Side chains at a nanobody interface with a Vibrio DUF7684 protein

The target is a DUF7684 domain-containing protein from Vibrio: MEYLHLKKDASHIPALQVGKFRCIIVAEEAVAESWQSKLSSWLVEGGCLYALAWGVNASSWDTSIDIANITYVGDSDLNDANLVVTTWHDDEPLSEVFWFAKHLALHPYYELRDTVVVHISSGEPRKQEFVELLKNA

The binder is a nanobody, and it starts as: EVQLVESGGGLVKPGGSLRLSCAASGFFFRDDKNFWFRQAPGKEREFVSAITKDDNTYYADSVKGRFTISRDNAKNSLYLQMNSLRAEDTAVYYCVTRLRNIRFIAVYWGQGTLVTVSS

The two are predicted to dock like this:
Amino acid sequence: MEYLHLKKDASHIPALQVGKFRCIIVAEEAVAESWQSKLSSWLVEGGCLYALAWGVNASSWDTSIDIANITYVGDSDLNDANLVVTTWHDDEPLSEVFWFAKHLALHPYYELRDTVVVHISSGEPRKQEFVELLKNA
Amino acid sequence: EVQLVESGGGLVKPGGSLRLSCAASGFFFRDDKNFWFRQAPGKEREFVSAITKDDNTYYADSVKGRFTISRDNAKNSLYLQMNSLRAEDTAVYYCVTRLRNIRFIAVYWGQGTLVTVSS
Repeated sequence: MEYLHLKKDASHIPALQVGKFRCIIVAEEAVAESWQSKLSSWLVEGGCLYALAWGVNASSWDTSIDIANITYVGDSDLNDANLVVTTWHDDEPLSEVFWFAKHLALHPYYELRDTVVVHISSGEPRKQEFVELLKNA
Repeated sequence: EVQLVESGGGLVKPGGSLRLSCAASGFFFRDDKNFWFRQAPGKEREFVSAITKDDNTYYADSVKGRFTISRDNAKNSLYLQMNSLRAEDTAVYYCVTRLRNIRFIAVYWGQGTLVTVSS
């Protein structure tokens, strides 16, 4: 599991050292639309093929990633290999999102062995908690 | 047999208005996310606007306050009202839908309608 702790409006996003991956977005705060679009583009261009959004404005994350996917890969529909699967979760515990990510977030073309957690919060990092949520899923 | 057909493009002076329409067949707009994208001559395609099945709307910064996306579920039609048009809005405008079902996700594009903003 890779873990990114980002404050809203962070100017620098660390590089990921993974290929194709699934992403769990844990949004504890609202973010500016322009920053959301920047992060969504960065995820899609970086190899995200399954995105699960939980928390504040989760449905807007789902839409932002869909827009980034359409923009980046266009109408390449012959393979479906570059389409990003998106879900949003705002009425369920975070533990159920991690369980879904581990067991049901499948891609038809790639085995997604890598999971990236993007934690958007002005608070303290929660890496160990999320490691345990994924382990116990 | 998914089809998207745009209409309403044309030549308009700066500051003018146009209303784009997109008629769908083979699916219902109300069940999916729907988008307007555009492509200016010599440039890459860019996002303009989106509407979700829950009627949440999204806009590119360059068009906020000037463009309005809407949907008429009874007519199965998507609209883009474009006001205060500028020369940089000159582009082919595409109706786009992202269909999701149990087996696959697909993106469908219409053929496009040309909007030219010129004096």

The site has a helical side, where target I67 and I70 offer hydrophobic surface beside the acidic D62 and D66. It continues across target L83 to W88, partly a strand, and a loop carrying P108 and Y109. Numbering runs sequentially along each chain, without an antibody scheme.

Every structure here is predicted, and every change in binding is calculated rather than measured. We compare each variant with the parent sequence, meaning the best design so far, and substitutions are always in the binder.

We begin with R98K in CDR3. The arginine lies against target D66, forms a salt bridge with it, and hydrogen bonds to N69 and the V84 backbone. Computed binding goes up sharply, and this becomes the parent sequence. Lysine keeps all but the N69 bond. Binder K33 and F35 now settle against target D66, while binder R100 trades its bonds to target T86 for contact with V85. The smaller cation probably lets its neighbors fit more closely around the acid.

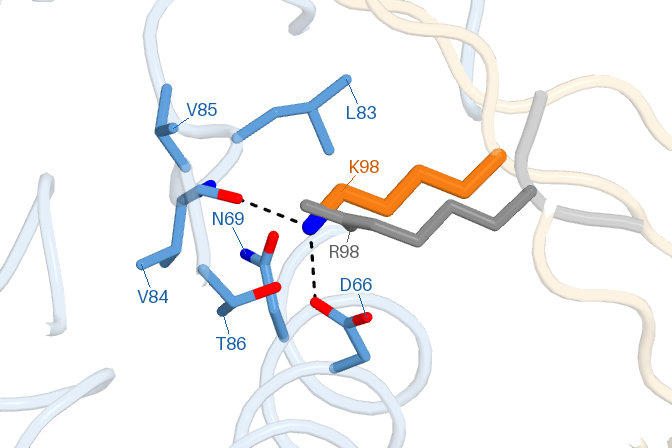
R98K near target D66, N69 and V84, with the old side chain in gray, the new one in orange and target residues in blue. In every panel, a dashed line is a polar contact in that particular model; some don't hold up in repeat predictions, and the text doesn't count them.

Further along CDR3 comes I105F. The isoleucine nestles among target L83, V85, P108 and Y109, with a backbone hydrogen bond to Y109. The calculation strongly disfavors the change. Phenylalanine holds on to V85 alone, suggesting that this hollow suits a branched aliphatic group better than a broad ring.

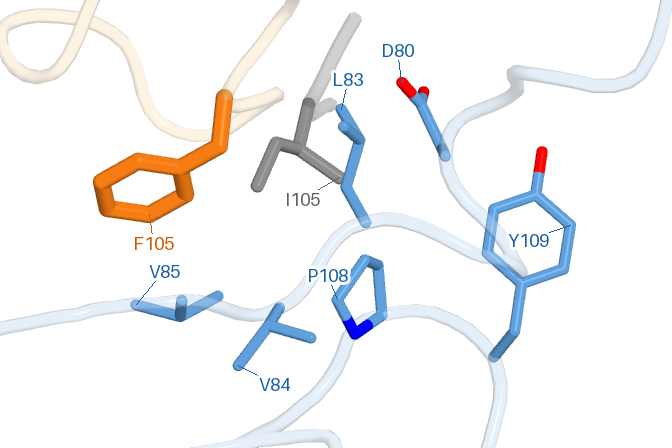
I105F with target L83, V85, P108 and Y109.

R100Q replaces a CDR3 arginine that now simply rests on target V85. Computed binding goes up, and we carry the glutamine forward. It keeps V85 and hydrogen bonds to the backbone of target T86, while binder I105 gains contact with target V84. A shorter, neutral amide seems better placed to meet this strand.

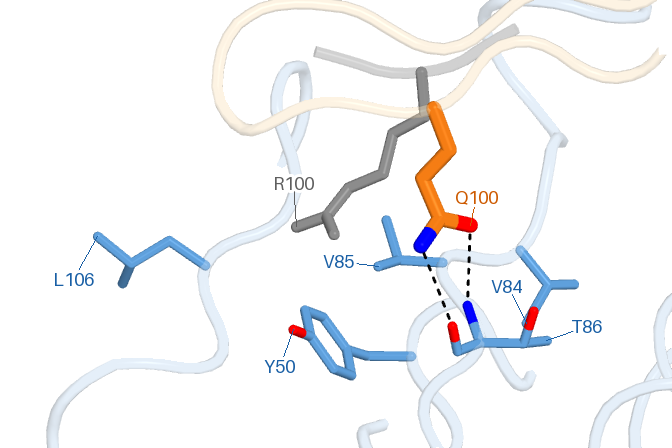
R100Q beside target V84, V85 and T86.

Now take D32G/D54Q/N56D. D32 in CDR1 has no stable target contact, and in CDR2, D54 and N56 only graze target W88 and S59, respectively. The variant is favored by the calculation, so all three substitutions join the parent sequence. Q54 now lies against target W88, and binder W109 gains packing and a hydrogen bond at target G74. G32 and D56 add no contacts. An amide may suit the tryptophan better than a carboxylate, but we cannot divide the credit.

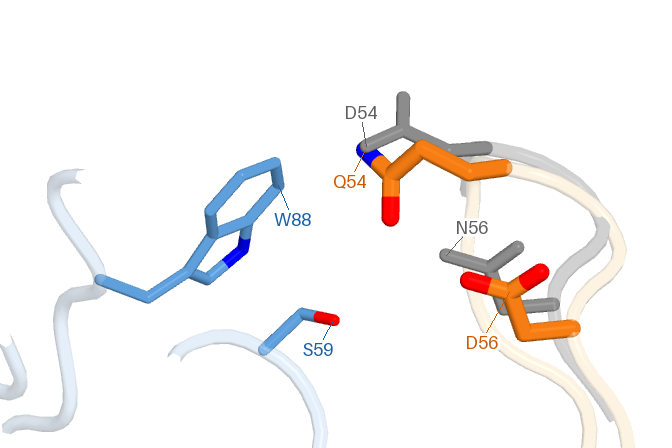
D54Q and N56D with target W88 and S59.

A106D changes a CDR3 alanine that brushes target L83. Computed binding holds about level, and the alanine stays. The aspartate sits near the like charge of target D80, perhaps with enough water around it to soften the repulsion.

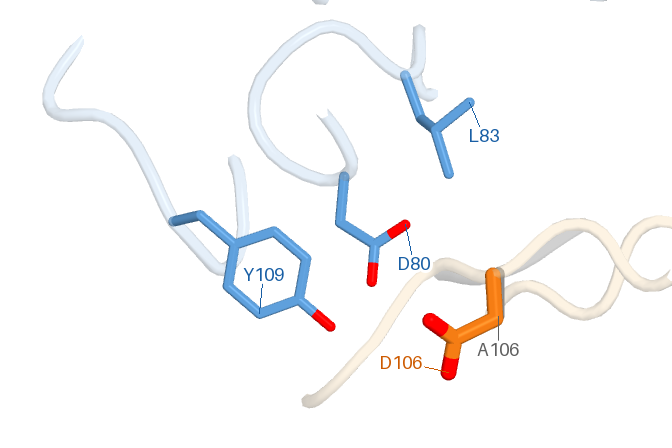
A106D near target D80, L83 and Y109.

Consider K33R/T52V/F104P. K33 in CDR1 forms salt bridges with target D62 and D66 and a hydrogen bond with T63. Binder T52 skims target T63, and binder F104 skims target P108 and Y109. Computed binding drops steeply. Arginine keeps both bridges and bonds to target T86 instead, but binder I105 loses its packing against target V84, P108 and Y109. Proline may distort CDR3 next to I105, though its effect is not isolated.

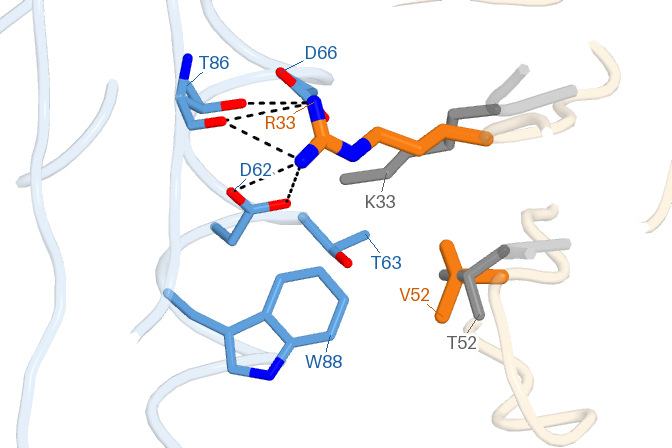
K33R and T52V with target D62, T63, D66 and T86.

K33A/D56S/I105E alters the same lysine, the aspartate bordering target S59, and the isoleucine seated between target L83 and Y109. This combination is heavily disfavored by the calculation. A33 and S56 make no lasting contacts, and E105 retains only target L83 and V85. Removing the salt bridges and putting a charge on hydrophobic surface could both contribute.

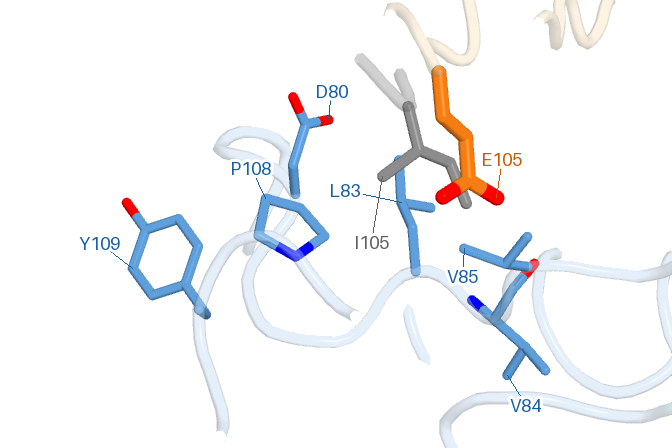
I105E among target L83, V85, P108 and Y109.

In F35N/V96D/F104W, the original F35 of CDR1 covers target I67 and I70. Binder V96 lightly meets target I70, as binder F104 does the P108 loop. Computed binding goes far down. The model cannot place this variant reliably, so we have no new contacts to read. Polar groups facing the target's isoleucines are a plausible cause.

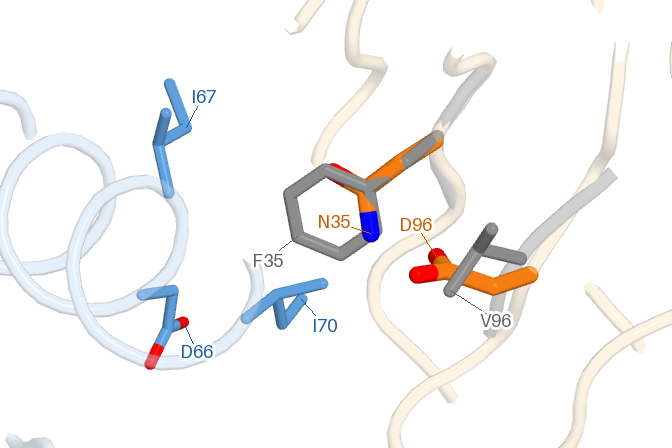
F35N and V96D laid onto the parent's pose, with target D66, I67 and I70.

R103L replaces a CDR3 arginine at the fringe of target P108. The calculation sees little difference, and the parent sequence stands. Leucine only brushes target P108 and Y109, apparently burying too little surface to matter.

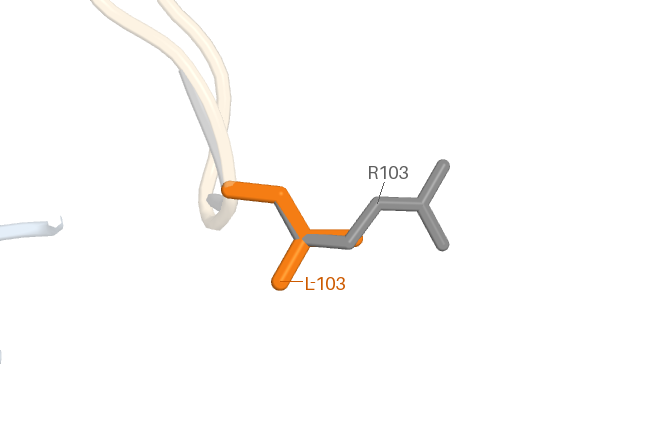
R103L, with no target residue close enough to draw.

Next is F35Y/K98H/R103G. F35 sits on target I67 and I70, K98 ties together target D66, V84 and T86, and R103 grazes target P108. The result is a large fall in computed binding. Tyrosine still covers both isoleucines and glycine remains peripheral, but histidine loses the salt bridge and hydrogen bonds. Being short and mostly neutral, it is the likeliest culprit, although the other substitutions may share the cost.

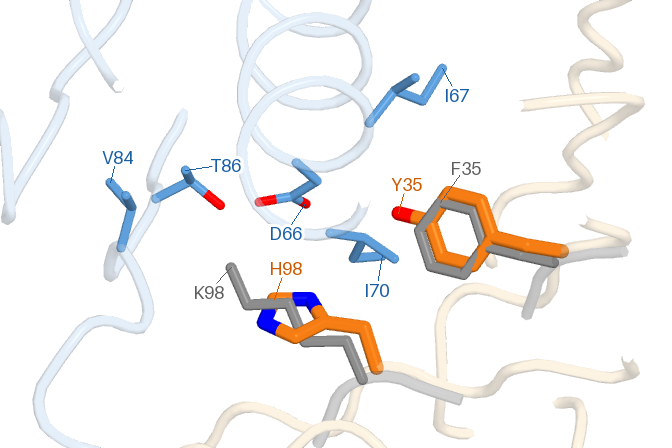
F35Y and K98H with target D66, I67, I70, V84 and T86.

Y58G/R103W/V107F changes that peripheral arginine along with CDR2's Y58, which leans on target S60 and T63, and CDR3's V107, which contacts target I70 and L83. Computed binding goes down. Glycine gives up the tyrosine's contacts, tryptophan stays at the rim, and phenylalanine adds target N69. Lost packing at position 58 may outweigh that addition, or the larger ring at 107 may itself fit less well.

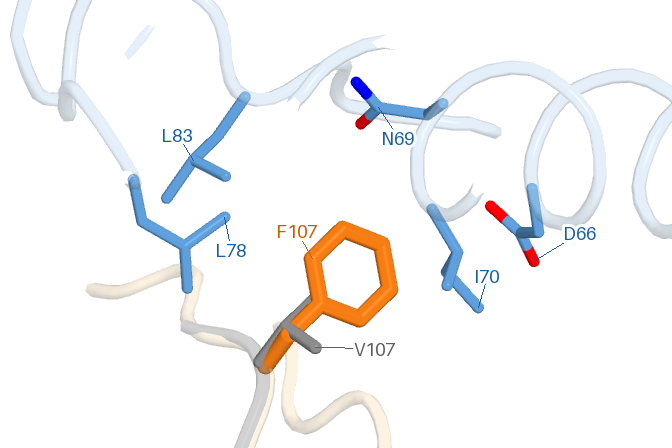
V107F beside target N69, I70 and L83.

What about R103T, again at the edge of target P108? Computed binding is essentially unchanged, so we keep arginine. Threonine makes the same glancing contact, which suggests that the positive charge contributes little.

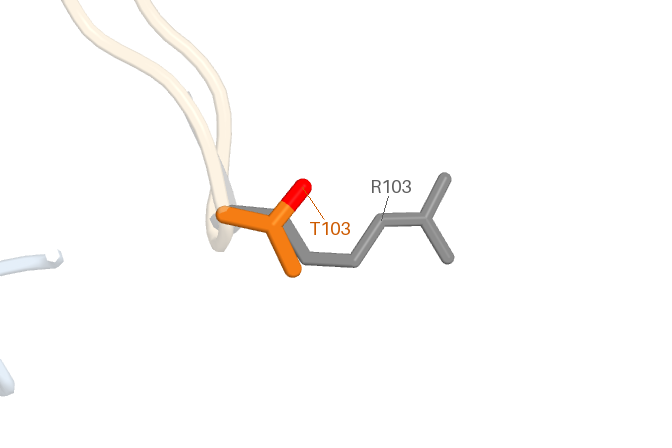
R103T, with no target residue within drawing range.

F35R exchanges the ring over target I67 and I70 for a charged side chain. The calculation disfavors it by a wide margin and finds no dependable binding arrangement. This time position 35 is isolated, and the likely explanation is that arginine is a poor cover for hydrophobic surface.

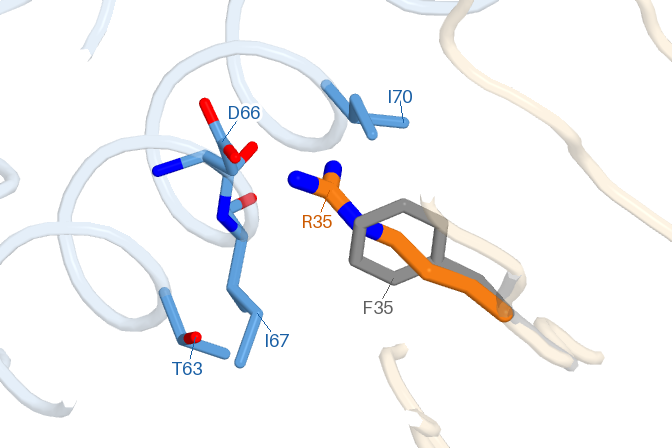
F35R laid onto the parent's pose, with target T63, D66, I67 and I70.

With R103N, an amide replaces the arginine skirting target P108. Computed binding scarcely moves, and the parent sequence is retained. Asparagine is just as loosely engaged, consistent with a position outside the core of the interface.

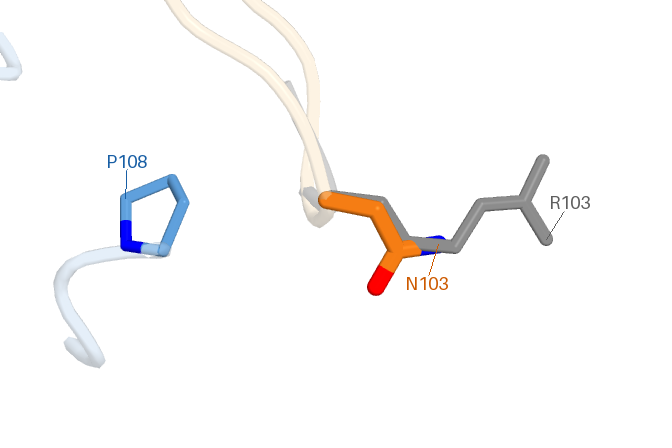
R103N near target P108.

Turn to A50G/Y58F/V107S. A50 just reaches target T63, Y58 lies on target S60 and T63, and V107 meets target I70 and L83. The calculation disfavors this variant. Glycine makes no steady contact, phenylalanine loses S60, and serine loses I70. Thinner packing along the helical side probably explains the decline, though no single substitution can be blamed.

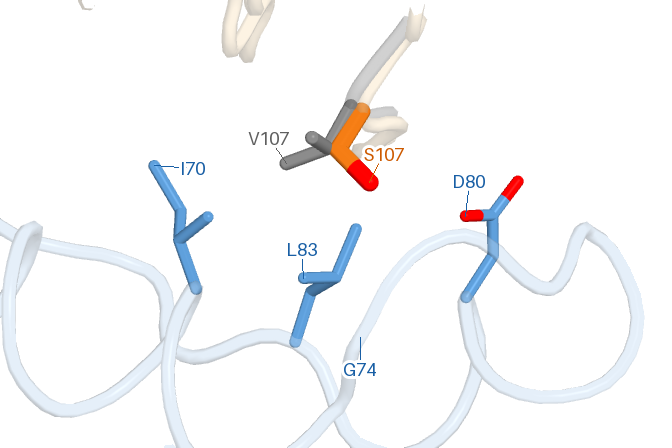
V107S with target I70, G74, D80 and L83.

Q100R replaces the glutamine that touches target V85 and bonds to the T86 backbone. Computed binding goes down. Arginine keeps V85 but lacks the hydrogen bond, and binder I105 loses packing on target V84 and Y109. This supports the idea that glutamine helps seat CDR3 on the strand.

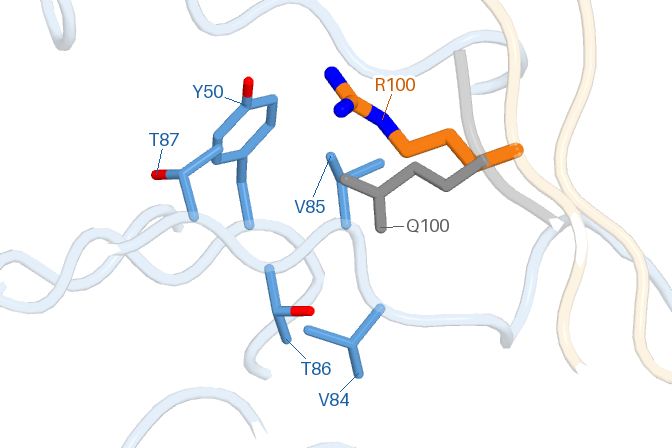
Q100R beside target V84, V85 and T86.

D31E lengthens a CDR1 acid that has no regular partner on the target. The calculation is indifferent, and aspartate stays. Glutamate finds no partner either, presumably remaining in solvent.

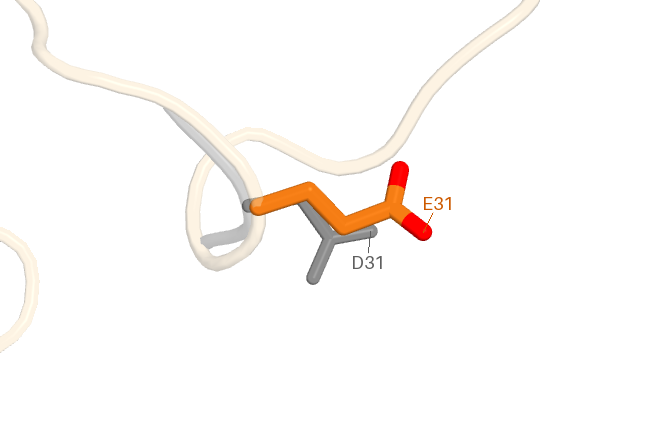
D31E, with no target residue near enough to show.

The best design overall carries D32G/D54Q/N56D/R98K/R100Q, with a confidently predicted interface and computed binding far above the start. Its sequence is: EVQLVESGGGLVKPGGSLRLSCAASGFFFRDGKNFWFRQAPGKEREFVSAITKQDDTYYADSVKGRFTISRDNAKNSLYLQMNSLRAEDTAVYYCVTKLQNIRFIAVYWGQGTLVTVSS

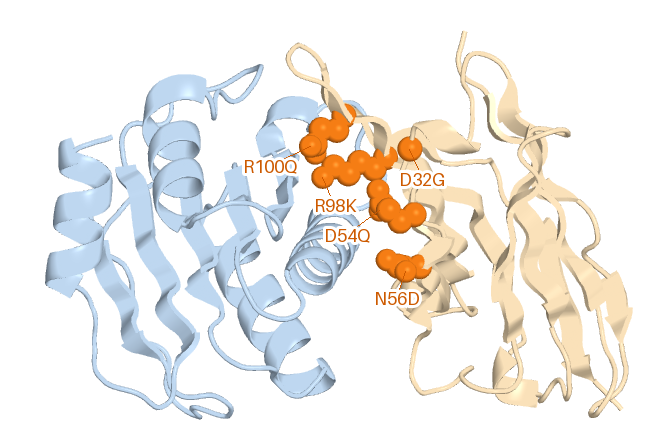
The whole complex, with the target in pale blue, the binder in pale orange and side chains that differ from the start as orange spheres.

So what does this target want? At its acidic D62 and D66, the predictions favor a binder with lysines at 33 and 98, and at 98 lysine does much better than arginine. Along the target's strand they favor glutamine at binder position 100, bonding to the T86 backbone. Binder Q54 against target W88 is favored too, but only as tested with G32 and D56.

For the hydrophobic surfaces, the predictions favor binder F35 over target I67 and I70, and binder I105 between the strand and the P108 loop. Combined substitutions also argue for keeping binder Y58 and V107, whereas positions 31, 103 and 106 tolerate the single changes tried. The clearest things to avoid are arginine at 35 and a bulky ring at 105, and probably also an acid at 105, proline at 104, or any change that removes the lysines' salt bridges.